The target was a cupin domain-containing protein from Flavobacteriales: MIRYNQLDSLHDSTKSLSVNVLFEGKEGVTRSLQINKDGILAEHITKTDAILICVTGEVVYEDEKNNLKTLKAGDFYKIEPQVKHWVKGIENSQLLLIK

The starting antibody Fv, numbered sequentially along each chain, was: VH: EVQLQQSGAELVKPGASVKLSCKASGYTFTRYEMHWVKQRPGRGLEWIGRIYPLVDKIKYNEKFKSKATLTVDKPSSTAYMQLSSLTSEDSAVYYCAREGYGGPGGMAYWGQGTTLTVSS VL: QAVVTQESALTTSPGETVTLTCRSSTGAVTTGYYWNWVQEKPDHLFTGLIGGTSKRVPGVPARFSGSLIGNKAALTITGAQTEDEAIYFCALHYAGSSVFGGGTKLTVL

Predicted complex (target, then binder):
């Protein structure tokens, strides 16, 4: 089966961390994230509610409030606004960040 | 208080193996990566590798991949490094170091080091 | 494998501001690359100072700060103290691996 419109085609597969806009709507934006094995999305804050969805692979989400969640394909986590967080790649992963 | 207590000095012969230990306390052992670092007499540091106990993932410096084996014992909050086929080039001080807060926090907390002497 | 380069030695005086730098042979480093700084005092006493390029390890004095200046990582000590005399190593972290610089000996006279 030929596959079209794949998330991994939006990224340079050699980069441990890559972020691109997937869809920009009237009220929000969806970003595609590549976090490869051993890659890290370093500590940052979102100003608004966001949902992080693991589409393929496996990552660990952690924040300054001691929340720690392993996300595998199909898992998601609601990111609390104004809370410092970071995400570690355990396997080569494709994720969505929806705001 | 984060503390890393390393095993005592070792004097070993070429060709042997040794297993160095690093007992952690003052934090949740599985949540943070543990790194291992080599310092030869004099100066300079070499990163050997790290282990992430939460998910049992290990990353080695390619230079040490056939030399070092990293393991953990989660119930005792202890990290181990086995060094095999020892030569005089393995004589050094070896440190364990825990990653810091906030993701790629580096090597924030260090053990006191274990001196290994390989001598015929 | 990247090579990380540091000044071999720097001299400062108490109260002065001094900046130590590190650069990578791979050139400017951006997304997914992070710099760390550690201090070695006599008798192999290592203390982490900075992780994630600019984040101070808890308990580290505020006079220590980490940043990027152009294509270099920088450790700035604002108001150096005699106790800051030490060897400072940077490390570049990428994709799960770390590479140390050769270390900078800081003398405070």
């Amino acid at each position: 089966m030929i596959r079209y419109n794949q998330l991994d085609s939006l990224h340079d597969s050699t980069k441990s961390l890559s972020v691109n806009v997937l869809f920009e709507g009237k009220e929000g934006v969806t970003r595609s994230l590549q976090i490869n094995k051993d890659g890290i999305l370093a500590e940052h804050i979102t100003k608004t509610d966001a949902i992080l969805i693991c589409v393929t692979g496996e990552v660990v989400y952690e924040d300054e409030k001691n929340n720690l969640k392993t996300l595998k394909a199909g898992d998601f986590y609601k990111i609390e606004p104004q809370v410092k967080h970071w995400v570690k790649g355990i396997e080569n992963s494709q994720l969505l960040l929806i705001k | 208080e984060v503390q890393l207590q390393q095993s005592g000095a070792e004097l070993v012969k070429p060709g042997a193996s040794v297993k160095l230990s690093c007992k952690a306390s003052g934090y949740t052992f599985t949540r943070y990566e543990m790194h291992w670092v080599k310092q030869r007499p004099g100066r300079g540091l070499e990163w050997i590798g790290r282990i992430y106990p939460l998910v049992d993932k290990i990353k080695y410096n390619e230079k040490f991949k056939s030399k070092a084996t990293l393991t953990v014992d989660k119930p005792s909050s202890t990290a181990y490094m086995q060094l095999s086929s020892l030569t005089s080039e393995d004589s050094a001080v070896y440190y364990c170091a825990r990653e810091g807060y906030g993701g790629p926090g580096g090597m924030a907390y260090w053990g006191q080091g274990t001196t290994l002497t390989v001598s015929s | 494998q990247a090579v990380v380069t540091q000044e071999s030695a720097l001299t400062t005086s108490p109260g002065e501001t001094v900046t130590l730098t590190c650069r990578s042979s791979t050139g400017a480093v951006t997304t997914g690359y992070y710099w760390n700084w550690v201090q070695e005092k006599p008798d192999h006493l290592f203390t982490g100072l900075i992780g994630g390029t600019s984040k101070r390890v808890p308990g580290v004095p505020a006079r220590f700060s980490g940043s990027l200046i152009g294509n270099k990582a920088a450790l700035t000590i604002t108001g150096a103290q005699t106790e800051d005399e030490a060897i400072y190593f940077c490390a570049l972290h990428y994709a799960g691996s770390s590479v140390f610089g050769g270390g900078t000996k800081l003398t405070v006279l």

All structures and outcomes here came from prediction, and none was measured.

The first variant, VH Y52Q with VL T31N, was strongly disfavored by the calculation. In the parent (the best design so far), VH Y52 of CDR-H2 lay against target K88 and I90, and VL T31 of CDR-L1 against target L17. The variant could not be placed reliably. Amides offer little to such nonpolar contacts, but either change could have been responsible.

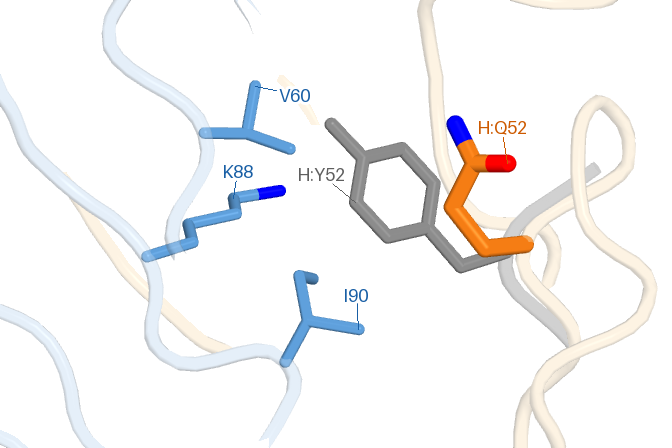
VH Y52Q, laid onto the parent's pose near target V60, K88 and I90, with the old side chain gray, the new one orange and target residues blue. Here and below, any dashes link polar atoms that lie close in one sampled model; the text goes by what most predictions agree on, which may be fewer bonds.

VH E99K with VH G103Y, both in CDR-H3, was predicted to be severely damaging. VH E99 had formed a salt bridge with target K88, while VH G103 only grazed target I40, W86 and K88. No dependable pose emerged. The charge reversal probably turned attraction into repulsion, and the tyrosine may also have crowded the loop.

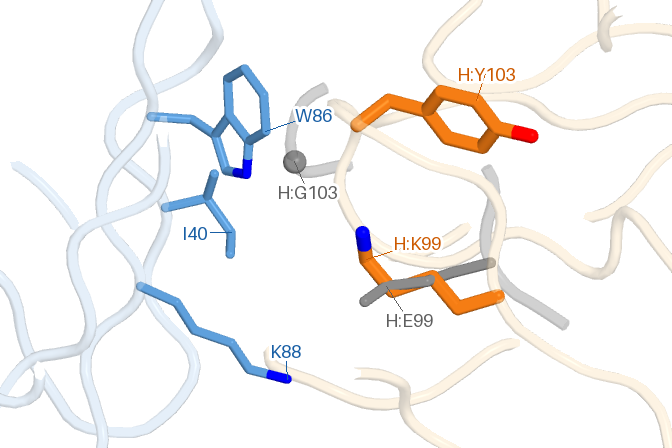
VH G103Y and VH E99K, with target I40, W86 and K88.

The calculation disfavored VH G102P with VH P104F. At VH 102, where glycine had skimmed target E43 and W86, proline rested on W86 and made a backbone hydrogen bond to it. However, VH F104 lost the proline's contacts with target I40 and A42. Moving the proline likely reshaped CDR-H3, giving up more than it gained.

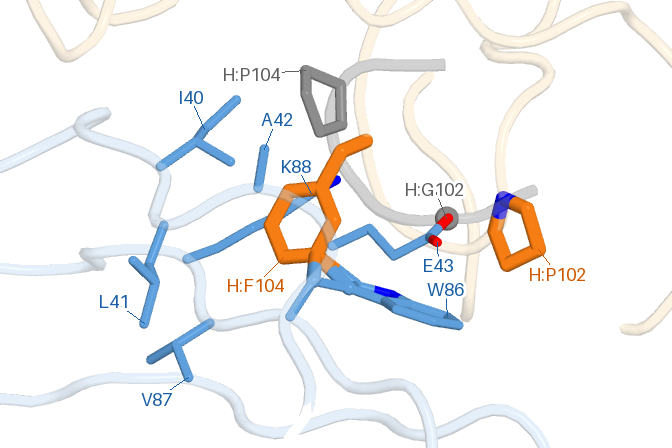
VH G102P and VH P104F, with target I40 to E43 and W86 to K88.

Pairing VH G103T with VL Y34F was predicted to be highly damaging. VL Y34, in CDR-L1, had lain against target I40 and A42 and hydrogen-bonded to their backbone. Phenylalanine keeps the ring but lacks the hydroxyl, while threonine restricts a backbone that glycine leaves flexible. With the variant's placement uncertain, neither explanation could be checked.

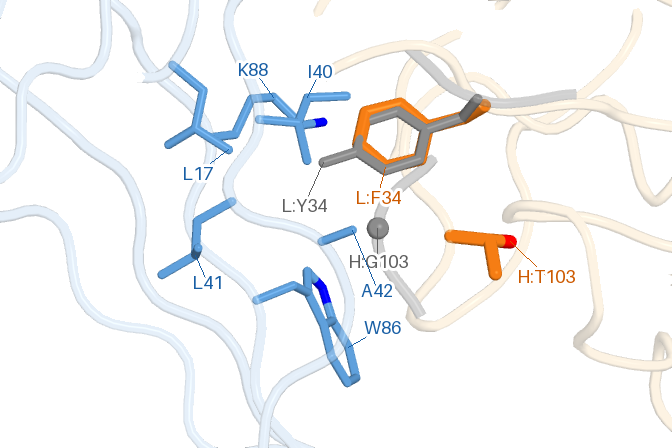
VL Y34F and VH G103T, with target L17, I40, L41, A42, W86 and K88.

VH K57N with VL T31D was favored by the calculation and became the parent. VH K57, in CDR-H2, had touched target I90 and formed a salt bridge with target E91, but sat close to the like charge of target K37. The neutral asparagine instead hydrogen-bonded to target K37 and D38, while VL D31 kept the contact with target L17. Relief of repulsion is a plausible reason for the gain, although the two changes were not separated.

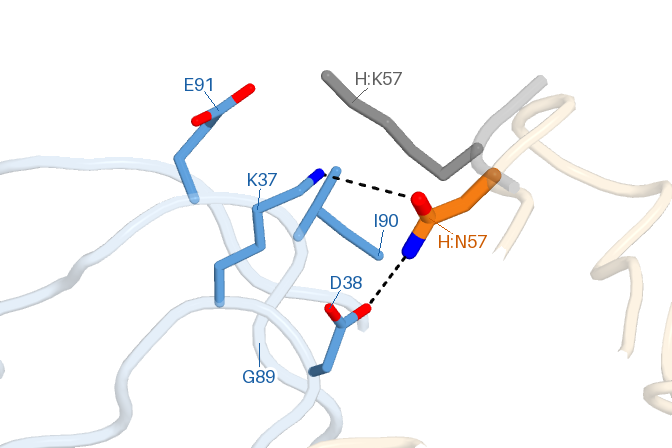
VH K57N, with target K37, D38, G89, I90 and E91.

A variant carrying VH G102I and VL G32F was heavily disfavored. Both glycines had been at the margin of contact, VH G102 by target E43 and W86, and VL G32 by target S16 and L17. The model found no convincing arrangement, perhaps because these loops lacked room for bulky side chains or relied on glycine's backbone freedom.

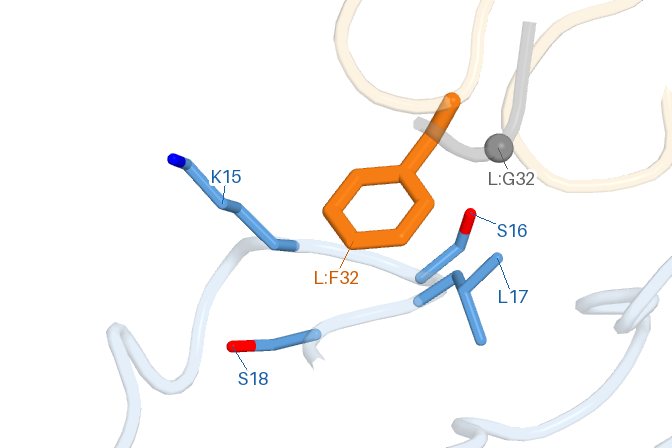
VL G32F, laid onto the parent's pose beside target K15, S16, L17 and S18.

VH G103T with VL Y94R was predicted to be damaging. VL Y94, in CDR-L3, had rested on target S16 and hydrogen-bonded to its backbone, whereas neither new residue held a lasting contact. VL D31 also left target L17. VH Y101 gained a hydrogen bond to the target D63 backbone and VH P104 reached target W86 and K88, but this apparently did not make up for the loosened VL side.

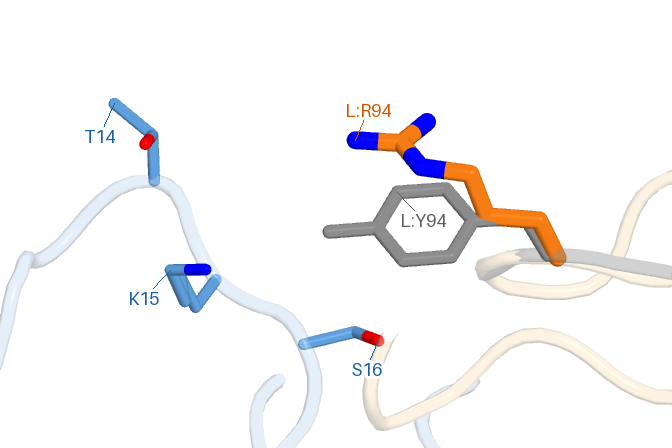
VL Y94R, with target T14, K15 and S16.

The calculation came out strongly against VL Y34M with VL G96K, and gave no trustworthy pose. Methionine could not reproduce the tyrosine's hydrogen bonds to the backbone of target I40 and A42. VL G96, in CDR-L3, had made a backbone-to-backbone hydrogen bond with target D38, a close approach that a lysine might disturb despite its complementary charge.

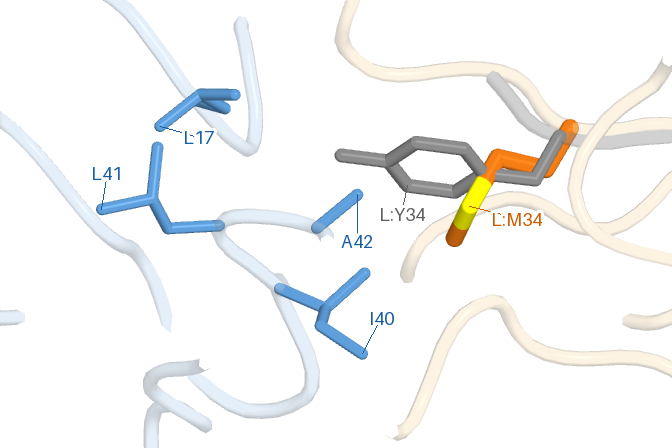
VL Y34M, with target L17, I40, L41 and A42.

VH R31L with VL D31F was predicted to do severe damage. VH R31, in CDR-H1, had formed a salt bridge with target E62, hydrogen-bonded to the target N66 backbone and lain along N66 and L68. Leucine could offer only the nonpolar part of that. Phenylalanine seems a reasonable neighbor for target L17, so losing the arginine was the likelier cause, though the variant's pose was too uncertain to tell.

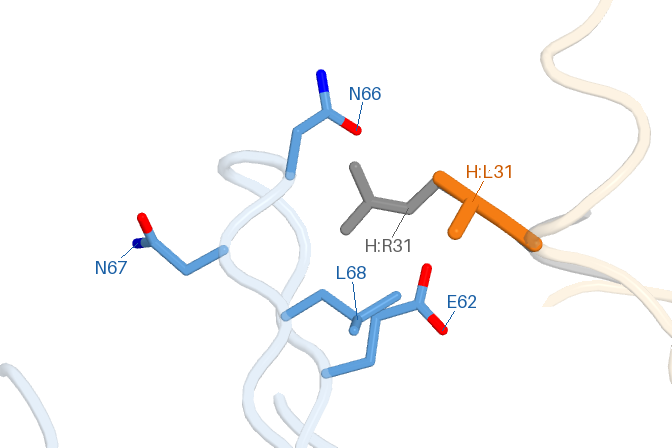
VH R31L, laid onto the parent's pose near target E62, N66, N67 and L68.

VH E33D with VH P53I was predicted to be advantageous, and both changes were carried forward. The shorter acid in CDR-H1 preserved the salt bridge with target K88, and VH 53, in CDR-H2, had no persistent target contact as either residue. Elsewhere, VH G103 gained a backbone-to-backbone hydrogen bond with target E43, while VH Y101 lost its bond to the target E64 backbone. The loops may have settled differently, since the contacts at the changed positions did not explain the gain.

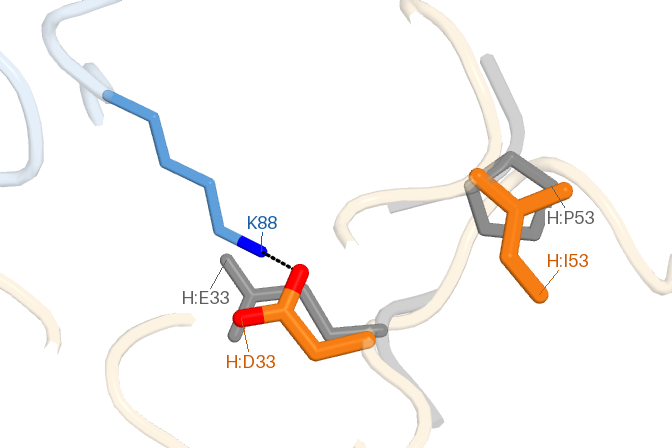
VH E33D and VH P53I, with target K88.

Combining VH K59P with VL G96F was sharply disfavored. Both original residues had engaged target D38, VH K59 of CDR-H2 through a salt bridge and VL G96 through its backbone. The complex could not be modelled with any assurance. Proline removed the charge and may have distorted the strand, and phenylalanine may have obstructed the backbone approach.

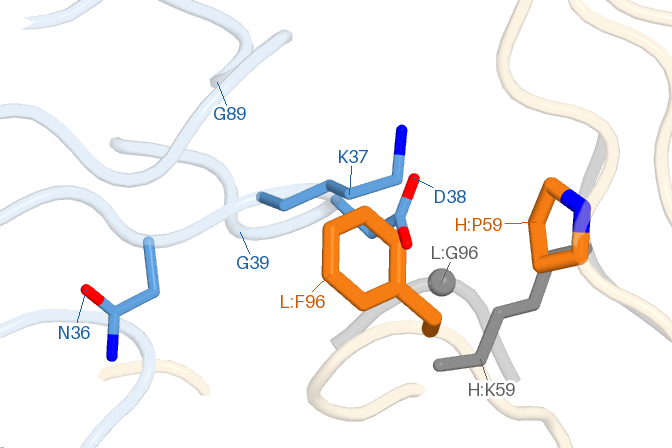
VL G96F and VH K59P, laid onto the parent's pose near target N36 to G39 and G89.

The calculation favored VH Y52W with VL D31W, making this variant the parent. VH W52 retained the tyrosine's contacts with target K88 and I90 and extended them to V60 and G89, while VL W31 still lay against target L17. VH N57 exchanged its hydrogen bonds to target K37 and D38 for one to the I90 backbone, and VH R31 lost its bond to the target N66 backbone. Broader coverage of a largely nonpolar patch by the indole at VH 52 would fit both this result and the earlier glutamine variant, although VL W31 may have contributed.

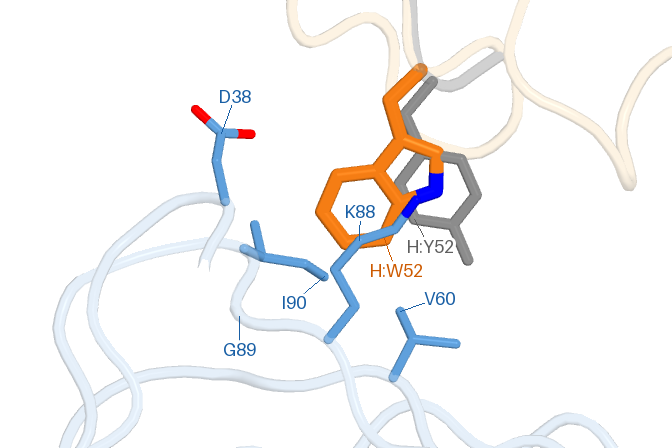
VH Y52W, with target D38, V60, K88, G89 and I90.

VH G103L with VH P104K was predicted to be very damaging. VH K104 still touched target I40 and A42, as the proline had, but VH L103 lost the glycine's backbone hydrogen bonding to target E43. VL H93 also came away from target I40. Together with the tyrosine and threonine variants, this suggested that VH 103 needed glycine, though it was never changed alone.

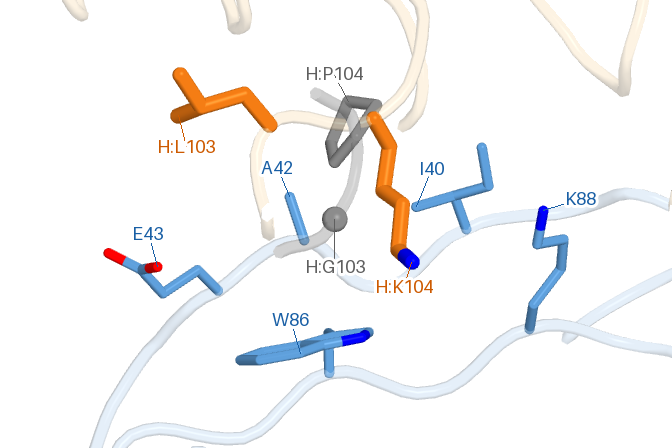
VH P104K and VH G103L, with target I40, A42, E43, W86 and K88.

VH K59G with VL H93Y was strongly disfavored. In this parent VH K59 only brushed target D38, and glycine lost even that. VL Y93, in CDR-L3, kept the histidine's contact with target I40 and added a hydrogen bond to the D38 backbone. Yet VH G103 lost its bonding to target E43, and VL K55 no longer leaned against that residue. A local gain seemed to have come with a costlier shift elsewhere.

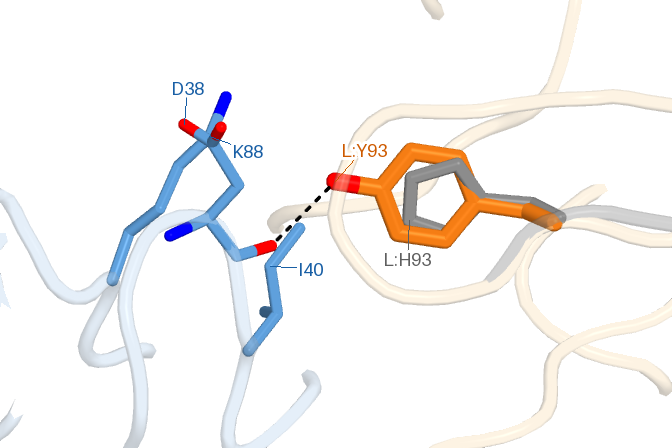
VL H93Y, with target D38, I40 and K88.

For VH G102L with VL Y34N, the prediction was again one of severe damage. VH L102 stayed as marginal to target E43 and W86 as the glycine had been. VL N34, probably too short, lost the tyrosine's hydrogen bonds to the target I40 and A42 backbone. VH Y101 left target W86, VH G103 lost its backbone pairing with target E43, and VH N57 traded the target I90 backbone for D38. New hydrogen bonds from VH R31 to target N66 evidently did not compensate.

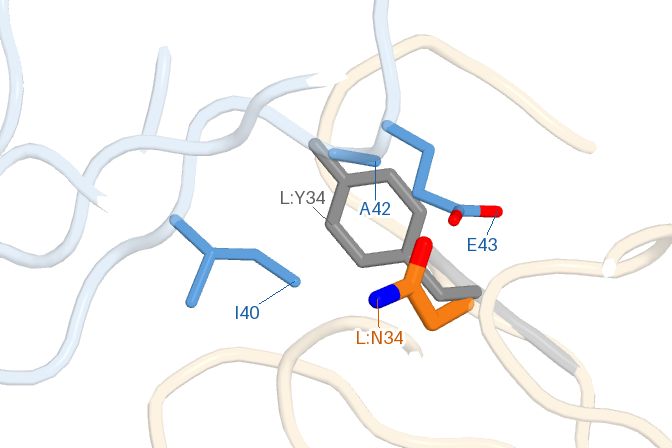
VL Y34N, with the parent laid onto the variant's pose near target I40, A42 and E43.

The best design carried VH E33D, Y52W, P53I and K57N, together with VL T31W. It was strongly favored over the start, and its interface was predicted with confidence.

Its sequence was: VH: EVQLQQSGAELVKPGASVKLSCKASGYTFTRYDMHWVKQRPGRGLEWIGRIWILVDNIKYNEKFKSKATLTVDKPSSTAYMQLSSLTSEDSAVYYCAREGYGGPGGMAYWGQGTTLTVSS VL: QAVVTQESALTTSPGETVTLTCRSSTGAVTWGYYWNWVQEKPDHLFTGLIGGTSKRVPGVPARFSGSLIGNKAALTITGAQTEDEAIYFCALHYAGSSVFGGGTKLTVL

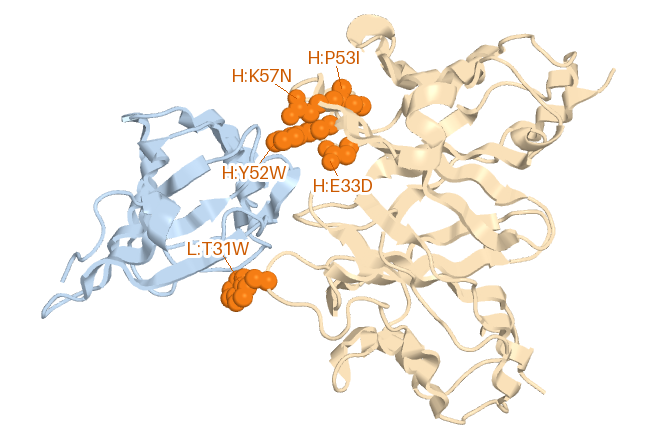
The whole final complex, with the target pale blue, the binder pale orange and side chains that differ from the start as orange spheres.

Against this target, the predictions favor a large aromatic at VH 52 over target V60, K88, G89 and I90, flanked by nonpolar VH L54 and V55. Around that patch they favor matched charges: an acid at VH 33 for target K88, with VH E99 left in place, and VH R31, VH R50 and VL K55 for target E62, D38 and E43, respectively. Near target K37, a neutral asparagine at VH 57 appears preferable to lysine.

They also favor partners for the target's exposed backbone: tyrosine at VL 34 for I40 and A42, tyrosine at VL 94 for T14 and S16, and glycine at VH 103 for E43. VH Y101 covered target E64 and W86, and VH P104 and VL H93 sat against target I40. VL 31 seems more permissive, since both aspartate and tryptophan met target L17 in favored variants.

The predictions argue against adding bulk at the loop glycines VH 102, VH 103, VL 32 and VL 96, replacing VL Y34, VH P104 or VH K59, removing the charge at VH 31, or facing target K88 with another lysine. Because every variant carried two changes, each of these preferences remains an inference.